# A minibinder at the surface of a helix-turn-helix regulator

The target is a helix-turn-helix transcriptional regulator.

Target sequence: MILSELLKSKRETKNLLLREVASMIDVDTALISKIEKGDRKPTREQIEKLAIALDIEHRQLLKLWLSEKIYEDVKGEDVAVDAIKLALKRIKTEVKN

Starting minibinder: MKDITKEEIKRRLEEAKKKGPSAYKDQTLPIMLDLIAQLKRKNPKITEKELTPLWAIFDRVQRAPAAEMKEIEKSLDQFLKAFEKVEKANQ

Backbone model:
Amino acid sequence: MILSELLKSKRETKNLLLREVASMIDVDTALISKIEKGDRKPTREQIEKLAIALDIEHRQLLKLWLSEKIYEDVKGEDVAVDAIKLALKRIKTEVKN
Amino acid sequence: MKDITKEEIKRRLEEAKKKGPSAYKDQTLPIMLDLIAQLKRKNPKITEKELTPLWAIFDRVQRAPAAEMKEIEKSLDQFLKAFEKVEKANQ
Repeated sequence: MILSELLKSKRETKNLLLREVASMIDVDTALISKIEKGDRKPTREQIEKLAIALDIEHRQLLKLWLSEKIYEDVKGEDVAVDAIKLALKRIKTEVKN
Repeated sequence: MKDITKEEIKRRLEEAKKKGPSAYKDQTLPIMLDLIAQLKRKNPKITEKELTPLWAIFDRVQRAPAAEMKEIEKSLDQFLKAFEKVEKANQ
């Protein structure tokens, strides 16, 4: 699931206008349009507000948002997969401890 | 930030029209948003009352089914005429 597509789908399912979502989270309508097109990444604060406005479970939306940030950091790198595997191994060790 | 030109609007819309009604609708919304932003940048004292006709048309296009592309085209034409009227009133 792509973040921009999920956000657009949830807004349309709730039958909300771009301007209504923008008002709910106190931002420009153009920002919501750009976020839904994938042309702008929402901030963490905006993600928290969008989860409430669109009735999306916060942890699920945050997980998707973080996964896309990670992807953007490593995309195009020859070692991306190996780097992610090392980071994942470290995270799993820390969580079990 | 540069103003969007009539040539750029025409180019973007013709490209979208070749891809179909959904693409056409998806392109008209950002064009209207860019134009409203342009008006606000060039006219910092512009009021919400002056922008209301533009927002009303924007909302109508957003609610319109993409299959009704002729209605969306007509609404965009109305938007552009209203935009020019507001622009001239603030010169």

All structures here are computed, so every effect on binding is a prediction rather than a measurement.

## Helix 3 beside target L17 and L18

The first mutant, Q62Y, is predicted to bind worse than the starting design, which remains our reference. In the binder's third helix, Q62 lies against target L17 and L18 and hydrogen bonds to the backbone of L18. With tyrosine there, the binder cannot be placed reliably. The ring is probably too bulky to keep that close approach to the backbone.

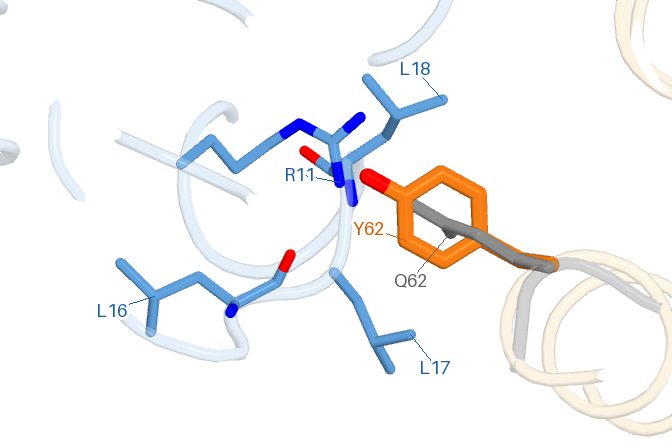
Q62Y laid onto the reference pose near target R11, L16, L17 and L18, with the old side chain gray, the new one orange and target residues blue. Here and below, any dashes link polar atoms that lie close in one sampled model; the text goes by what most predictions agree on, which may be fewer bonds.

## Along helix 2

With P30S, computed binding goes up. The proline in the binder's second helix only grazes target K37, whereas serine forms a hydrogen bond with it. Removing a proline may also let the helix settle into a more regular shape, and either effect could contribute. This mutant becomes the reference.

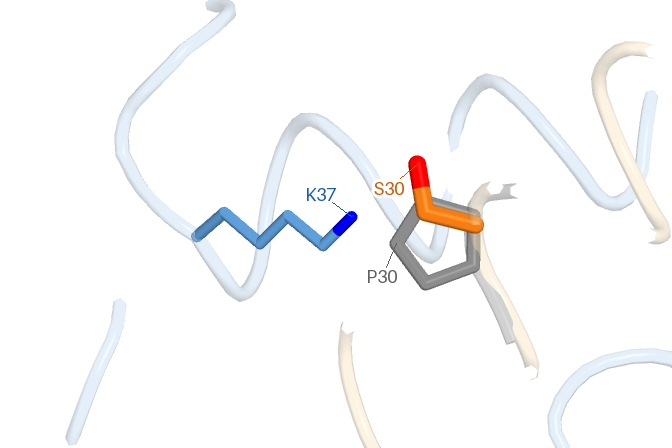
P30S shown with target K37.

L33Q is expected to reduce affinity sharply, and the leucine stays. Binder L33 rests against target T29, and the glutamine mutant has no dependable bound arrangement. A likely reason is that this spot needs a nonpolar surface: an amide must shed water to sit there and may find no partner in return.

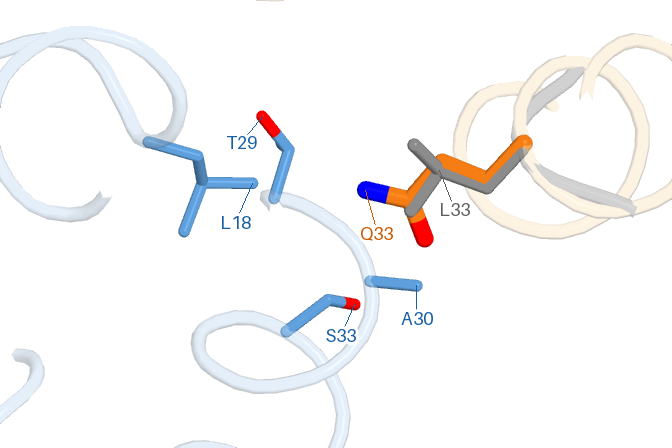
L33Q overlaid on the reference pose, with target L18, T29, A30 and S33.

Q27E is predicted to be harmless, leaving binding about where it was. Neither glutamine nor glutamate at this helix 2 position keeps a lasting contact with the target, so the added charge seems to have nothing to work with. The swap is not carried forward.

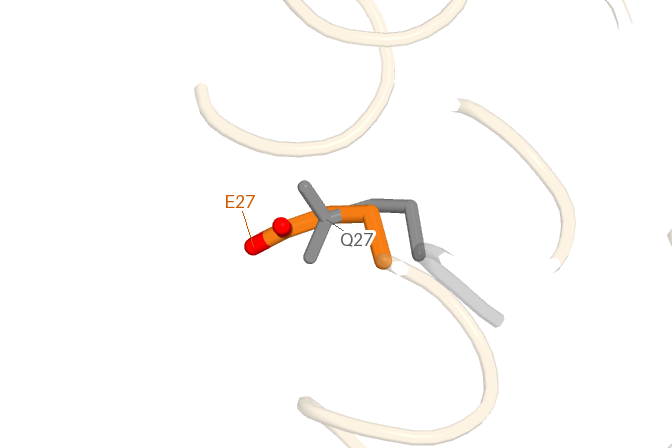
Q27E, with no target residue near enough to be drawn.

## Around target R19 and T29

The pair T52E+S75L is expected to enhance affinity. Binder T52, in helix 3, has no persistent partner on the target, but the longer, negatively charged E52 forms a salt bridge with target R19. Position 75, in helix 4, makes no regular contact as either serine or leucine. Elsewhere, binder R63 gains a hydrogen bond to target N15. The salt bridge is a plausible explanation, though neither swap is tested alone and the credit cannot be divided. Both enter the reference.

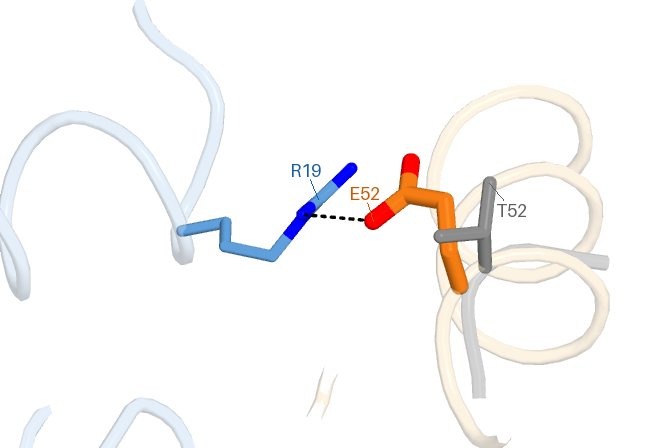
T52E shown with target R19.

L33T makes what is expected to be a much weaker binder and is dropped. In the current reference, binder L33 covers target T29 and A30; with threonine, no convincing complex emerges. Threonine is shorter, more polar and less comfortable in a helix, so it probably cannot supply the same nonpolar cover.

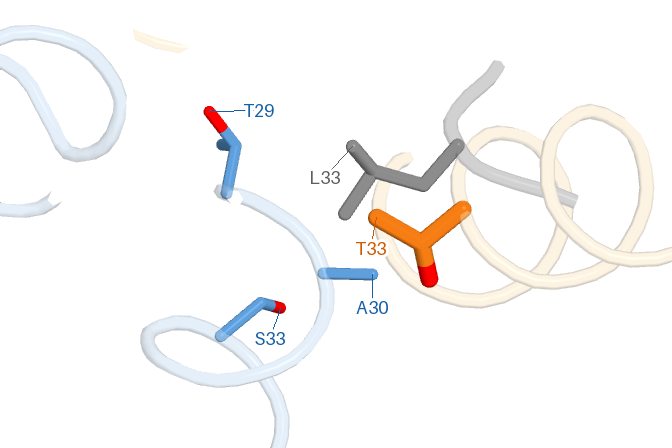
L33T beside target T29, A30 and S33.

Computed binding goes down steeply with D59F. Binder D59, in helix 3, touches target L17 and forms a salt bridge with target R19, while the mutant's position on the target is uncertain. Phenylalanine might suit a leucine neighbor, but it cannot replace the negative charge and it needs much more room. Either could account for the loss, and the reference keeps aspartate.

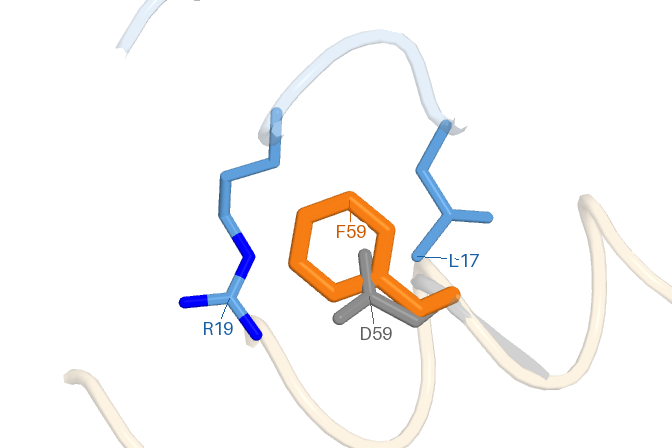
D59F placed on the reference pose, with target L17 and R19.

## The charged flanks of helix 3

The double mutant E52K+R63V is predicted to bind worse, so neither swap is kept. Binder K52 loses the salt bridge to target R19, which now carries the same charge. In the reference, binder R63 hydrogen bonds to the side chain and backbone of target N15, leans on L17 and forms a salt bridge with E20. Valine retains only a glancing touch on L17. Both sites give up polar contacts, and their shares of the loss cannot be separated.

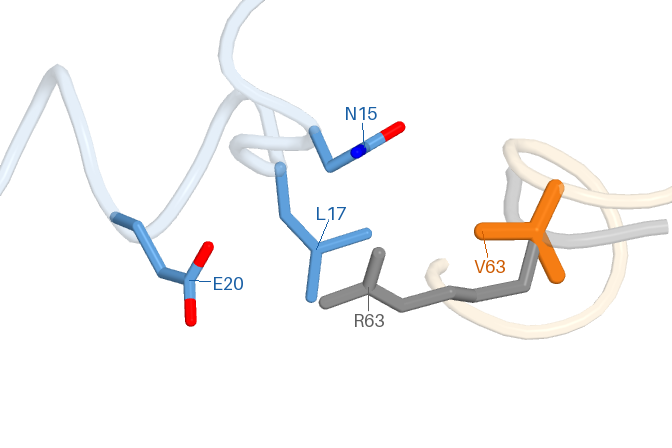
R63V with target N15, L17 and E20.

R63N, on its own, is predicted to be very harmful and is set aside. The arginine's contacts with target N15, L17 and E20 give way to a complex too uncertain to interpret. Asparagine can form hydrogen bonds, but it presumably lacks the reach to span these residues.

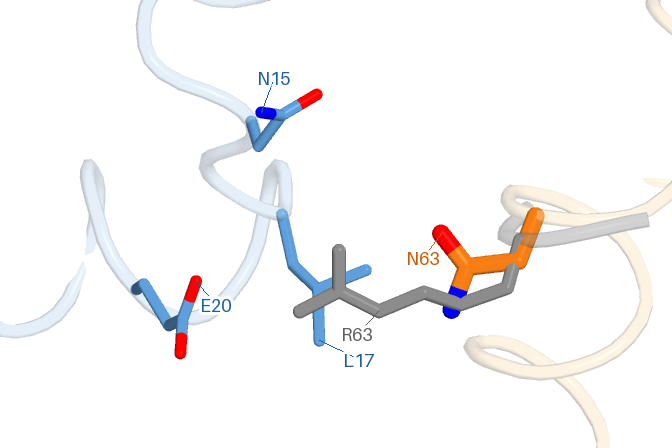
R63N near target N15, L17 and E20.

## The surface around target L18 and T29

F58D is expected to reduce affinity greatly. The ring of binder F58, in helix 3, sits against target L18 and T29, and the aspartate mutant finds no well-defined seat. The swap removes a broad nonpolar surface and puts a charge beside a leucine, where burial is probably costly. Phenylalanine stays.

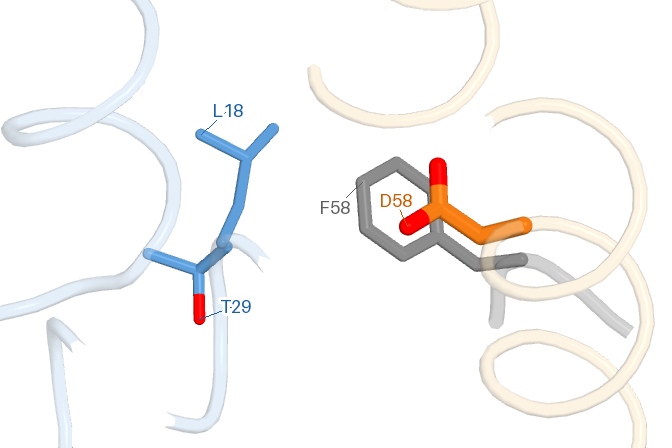
F58D with target L18 and T29.

The Q62M mutant is predicted to bind far worse and is not retained. No trustworthy bound structure is available to compare with binder Q62 lying against target L17 and L18. Methionine is close to glutamine in size but is a poor hydrogen-bonding partner, which suggests that the bond to the L18 backbone matters more here than added greasiness.

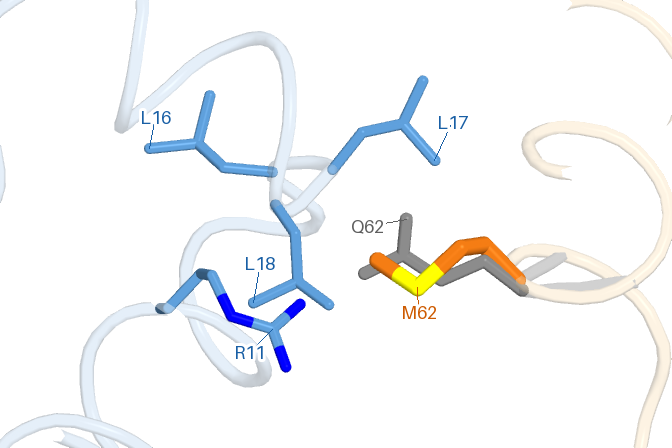
Q62M superimposed on the reference pose, with target R11, L16, L17 and L18.

With L33F, computed binding goes down a long way, and the reference is unchanged. Leucine's fit against target T29 and A30 is replaced by an unresolved binding mode. Phenylalanine is also hydrophobic, so nonpolar character alone is evidently not enough. Taken with the glutamine and threonine mutants, this points to a need for leucine's size and shape as well.

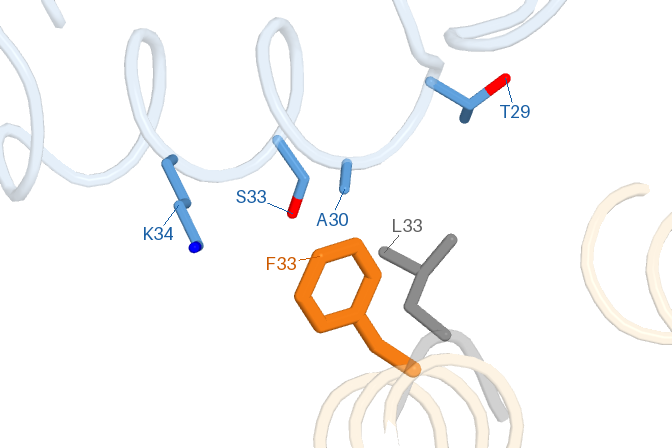
L33F beside target T29, A30, S33 and K34.

E52D+Q62M is expected to be a far weaker binder, and both swaps are discarded. The reference pairs binder E52 with target R19 and binder Q62 with the backbone of target L18, but the mutant cannot be positioned well enough to follow either contact. Q62M alone already causes a large predicted loss, so this says little about the shorter acid at 52.

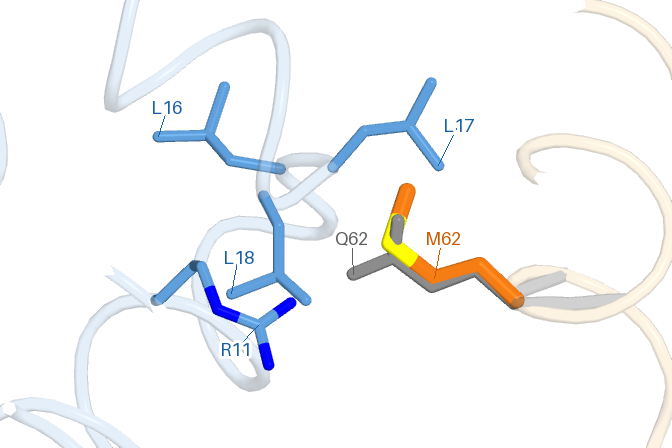
Q62M from the double mutant, laid onto the reference pose near target R11, L16, L17 and L18.

W55K is predicted to be severely harmful, so tryptophan remains. Binder W55, in helix 3, spreads its ring across target R19 and T29, whereas the lysine mutant has no settled placement. A thin, flexible chain probably cannot replace that flat surface, and its positive charge may be repelled by R19.

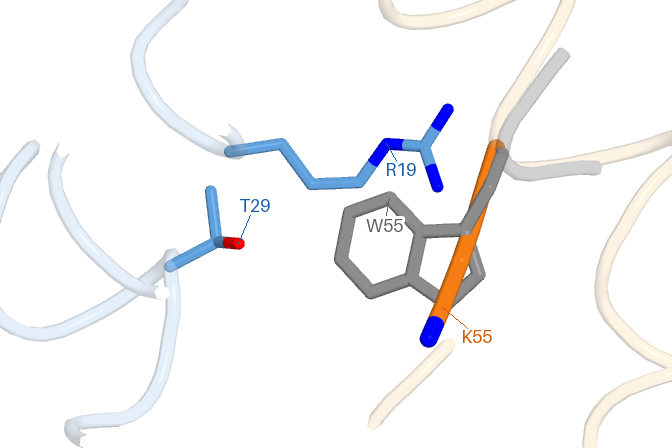
W55K with target R19 and T29.

## The target stretch from R11 to E20

R63E is expected to reduce affinity and is not adopted. Glutamate still rests against target L17, but the arginine's hydrogen bonding to N15 and its salt bridge with E20 are gone. Those losses plausibly explain the drop. The contacts do not explain why reversing the charge costs less than the neutral asparagine does.

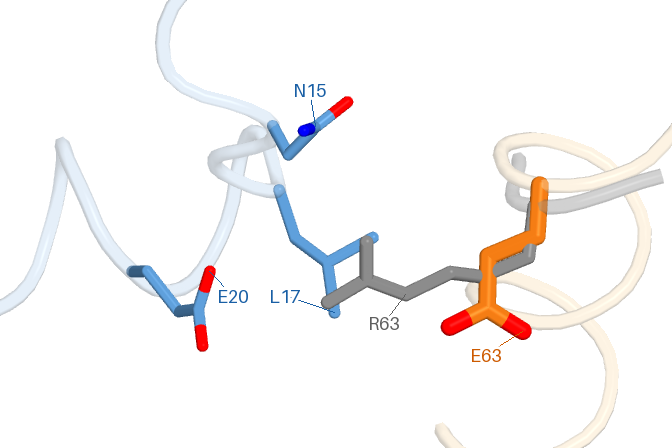
R63E alongside target N15, L17 and E20.

R63W is predicted to bind much worse, and arginine is kept. Tryptophan lies against target N15 and L17, yet it makes neither the hydrogen bonds to N15 nor the salt bridge with E20. A large ring thus appears a poor substitute for a long, flexible, polar side chain, even when it stays in contact.

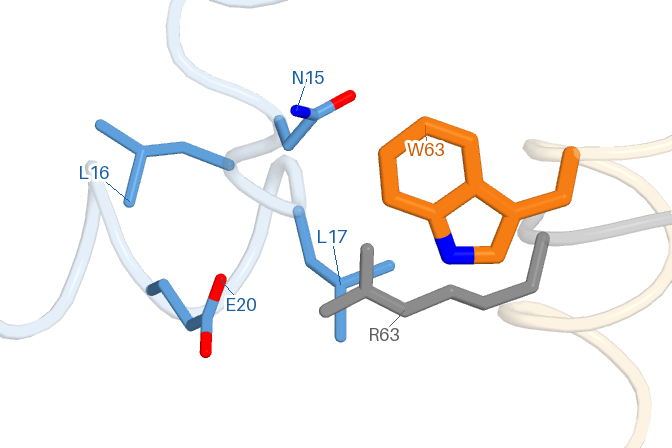
R63W with target N15, L16, L17 and E20.

Q62D is predicted to bind better and becomes the reference. Aspartate preserves glutamine's contacts with target L17 and L18, including the hydrogen bond to the L18 backbone, and adds a salt bridge with target R11. Nearby, binder F58 gains contact with target R19, while binder R63 loses a hydrogen bond to target N15. The likely advantage over tyrosine and methionine is that a compact carboxylate can satisfy the backbone and pair with the neighboring arginine at once.

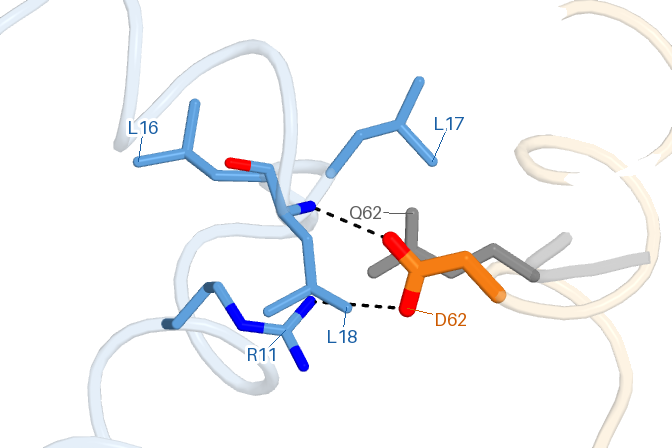
Q62D with target R11, L16, L17 and L18.

## The interface as a whole

The best design overall carries P30S+T52E+Q62D+S75L. It is expected to be a much stronger binder than the start, and its interface is modelled with confidence.

Final sequence: MKDITKEEIKRRLEEAKKKGPSAYKDQTLSIMLDLIAQLKRKNPKITEKELEPLWAIFDRVDRAPAAEMKEIEKLLDQFLKAFEKVEKANQ

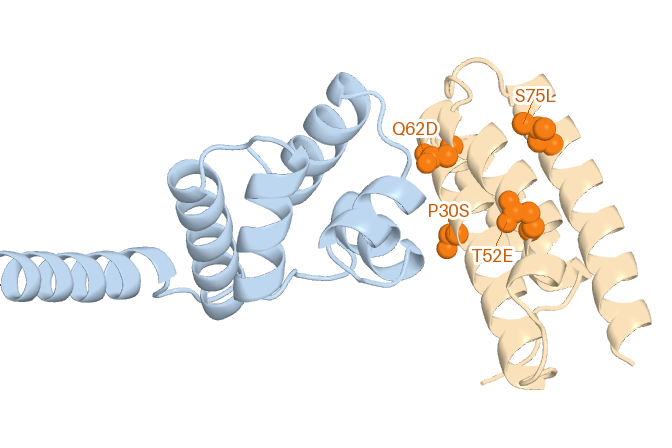
The final complex, with the target pale blue, the binder pale orange and the side chains that differ from the start as orange spheres.

The predictions favor a well-fitted nonpolar center around target T29. Binder L33 covers T29 and A30, W55 lies across R19 and T29, and F58 meets L18, R19 and T29. Position 33 does best with leucine among the residues tried, and 55 and 58 with their aromatic rings.

Around that center, they favor acidic and polar groups facing the target's basic residues: binder D26 with target K8, D59 with R19, and D62 with R11 and the L18 backbone. Serine is preferred to proline at binder position 30, within reach of target K37. Glutamate at 52 may help near target R19, although it arrives together with L75, and neither S30 nor E52 is among the final model's steady contacts. Arginine is the best residue tried at binder position 63, even though only its contact with target L17 persists in that model.

The predictions argue against polar or aromatic replacements for binder L33, charges in place of the rings at 55 and 58, a bulky nonpolar group at 59, and tyrosine or methionine where position 62 meets the target's backbone.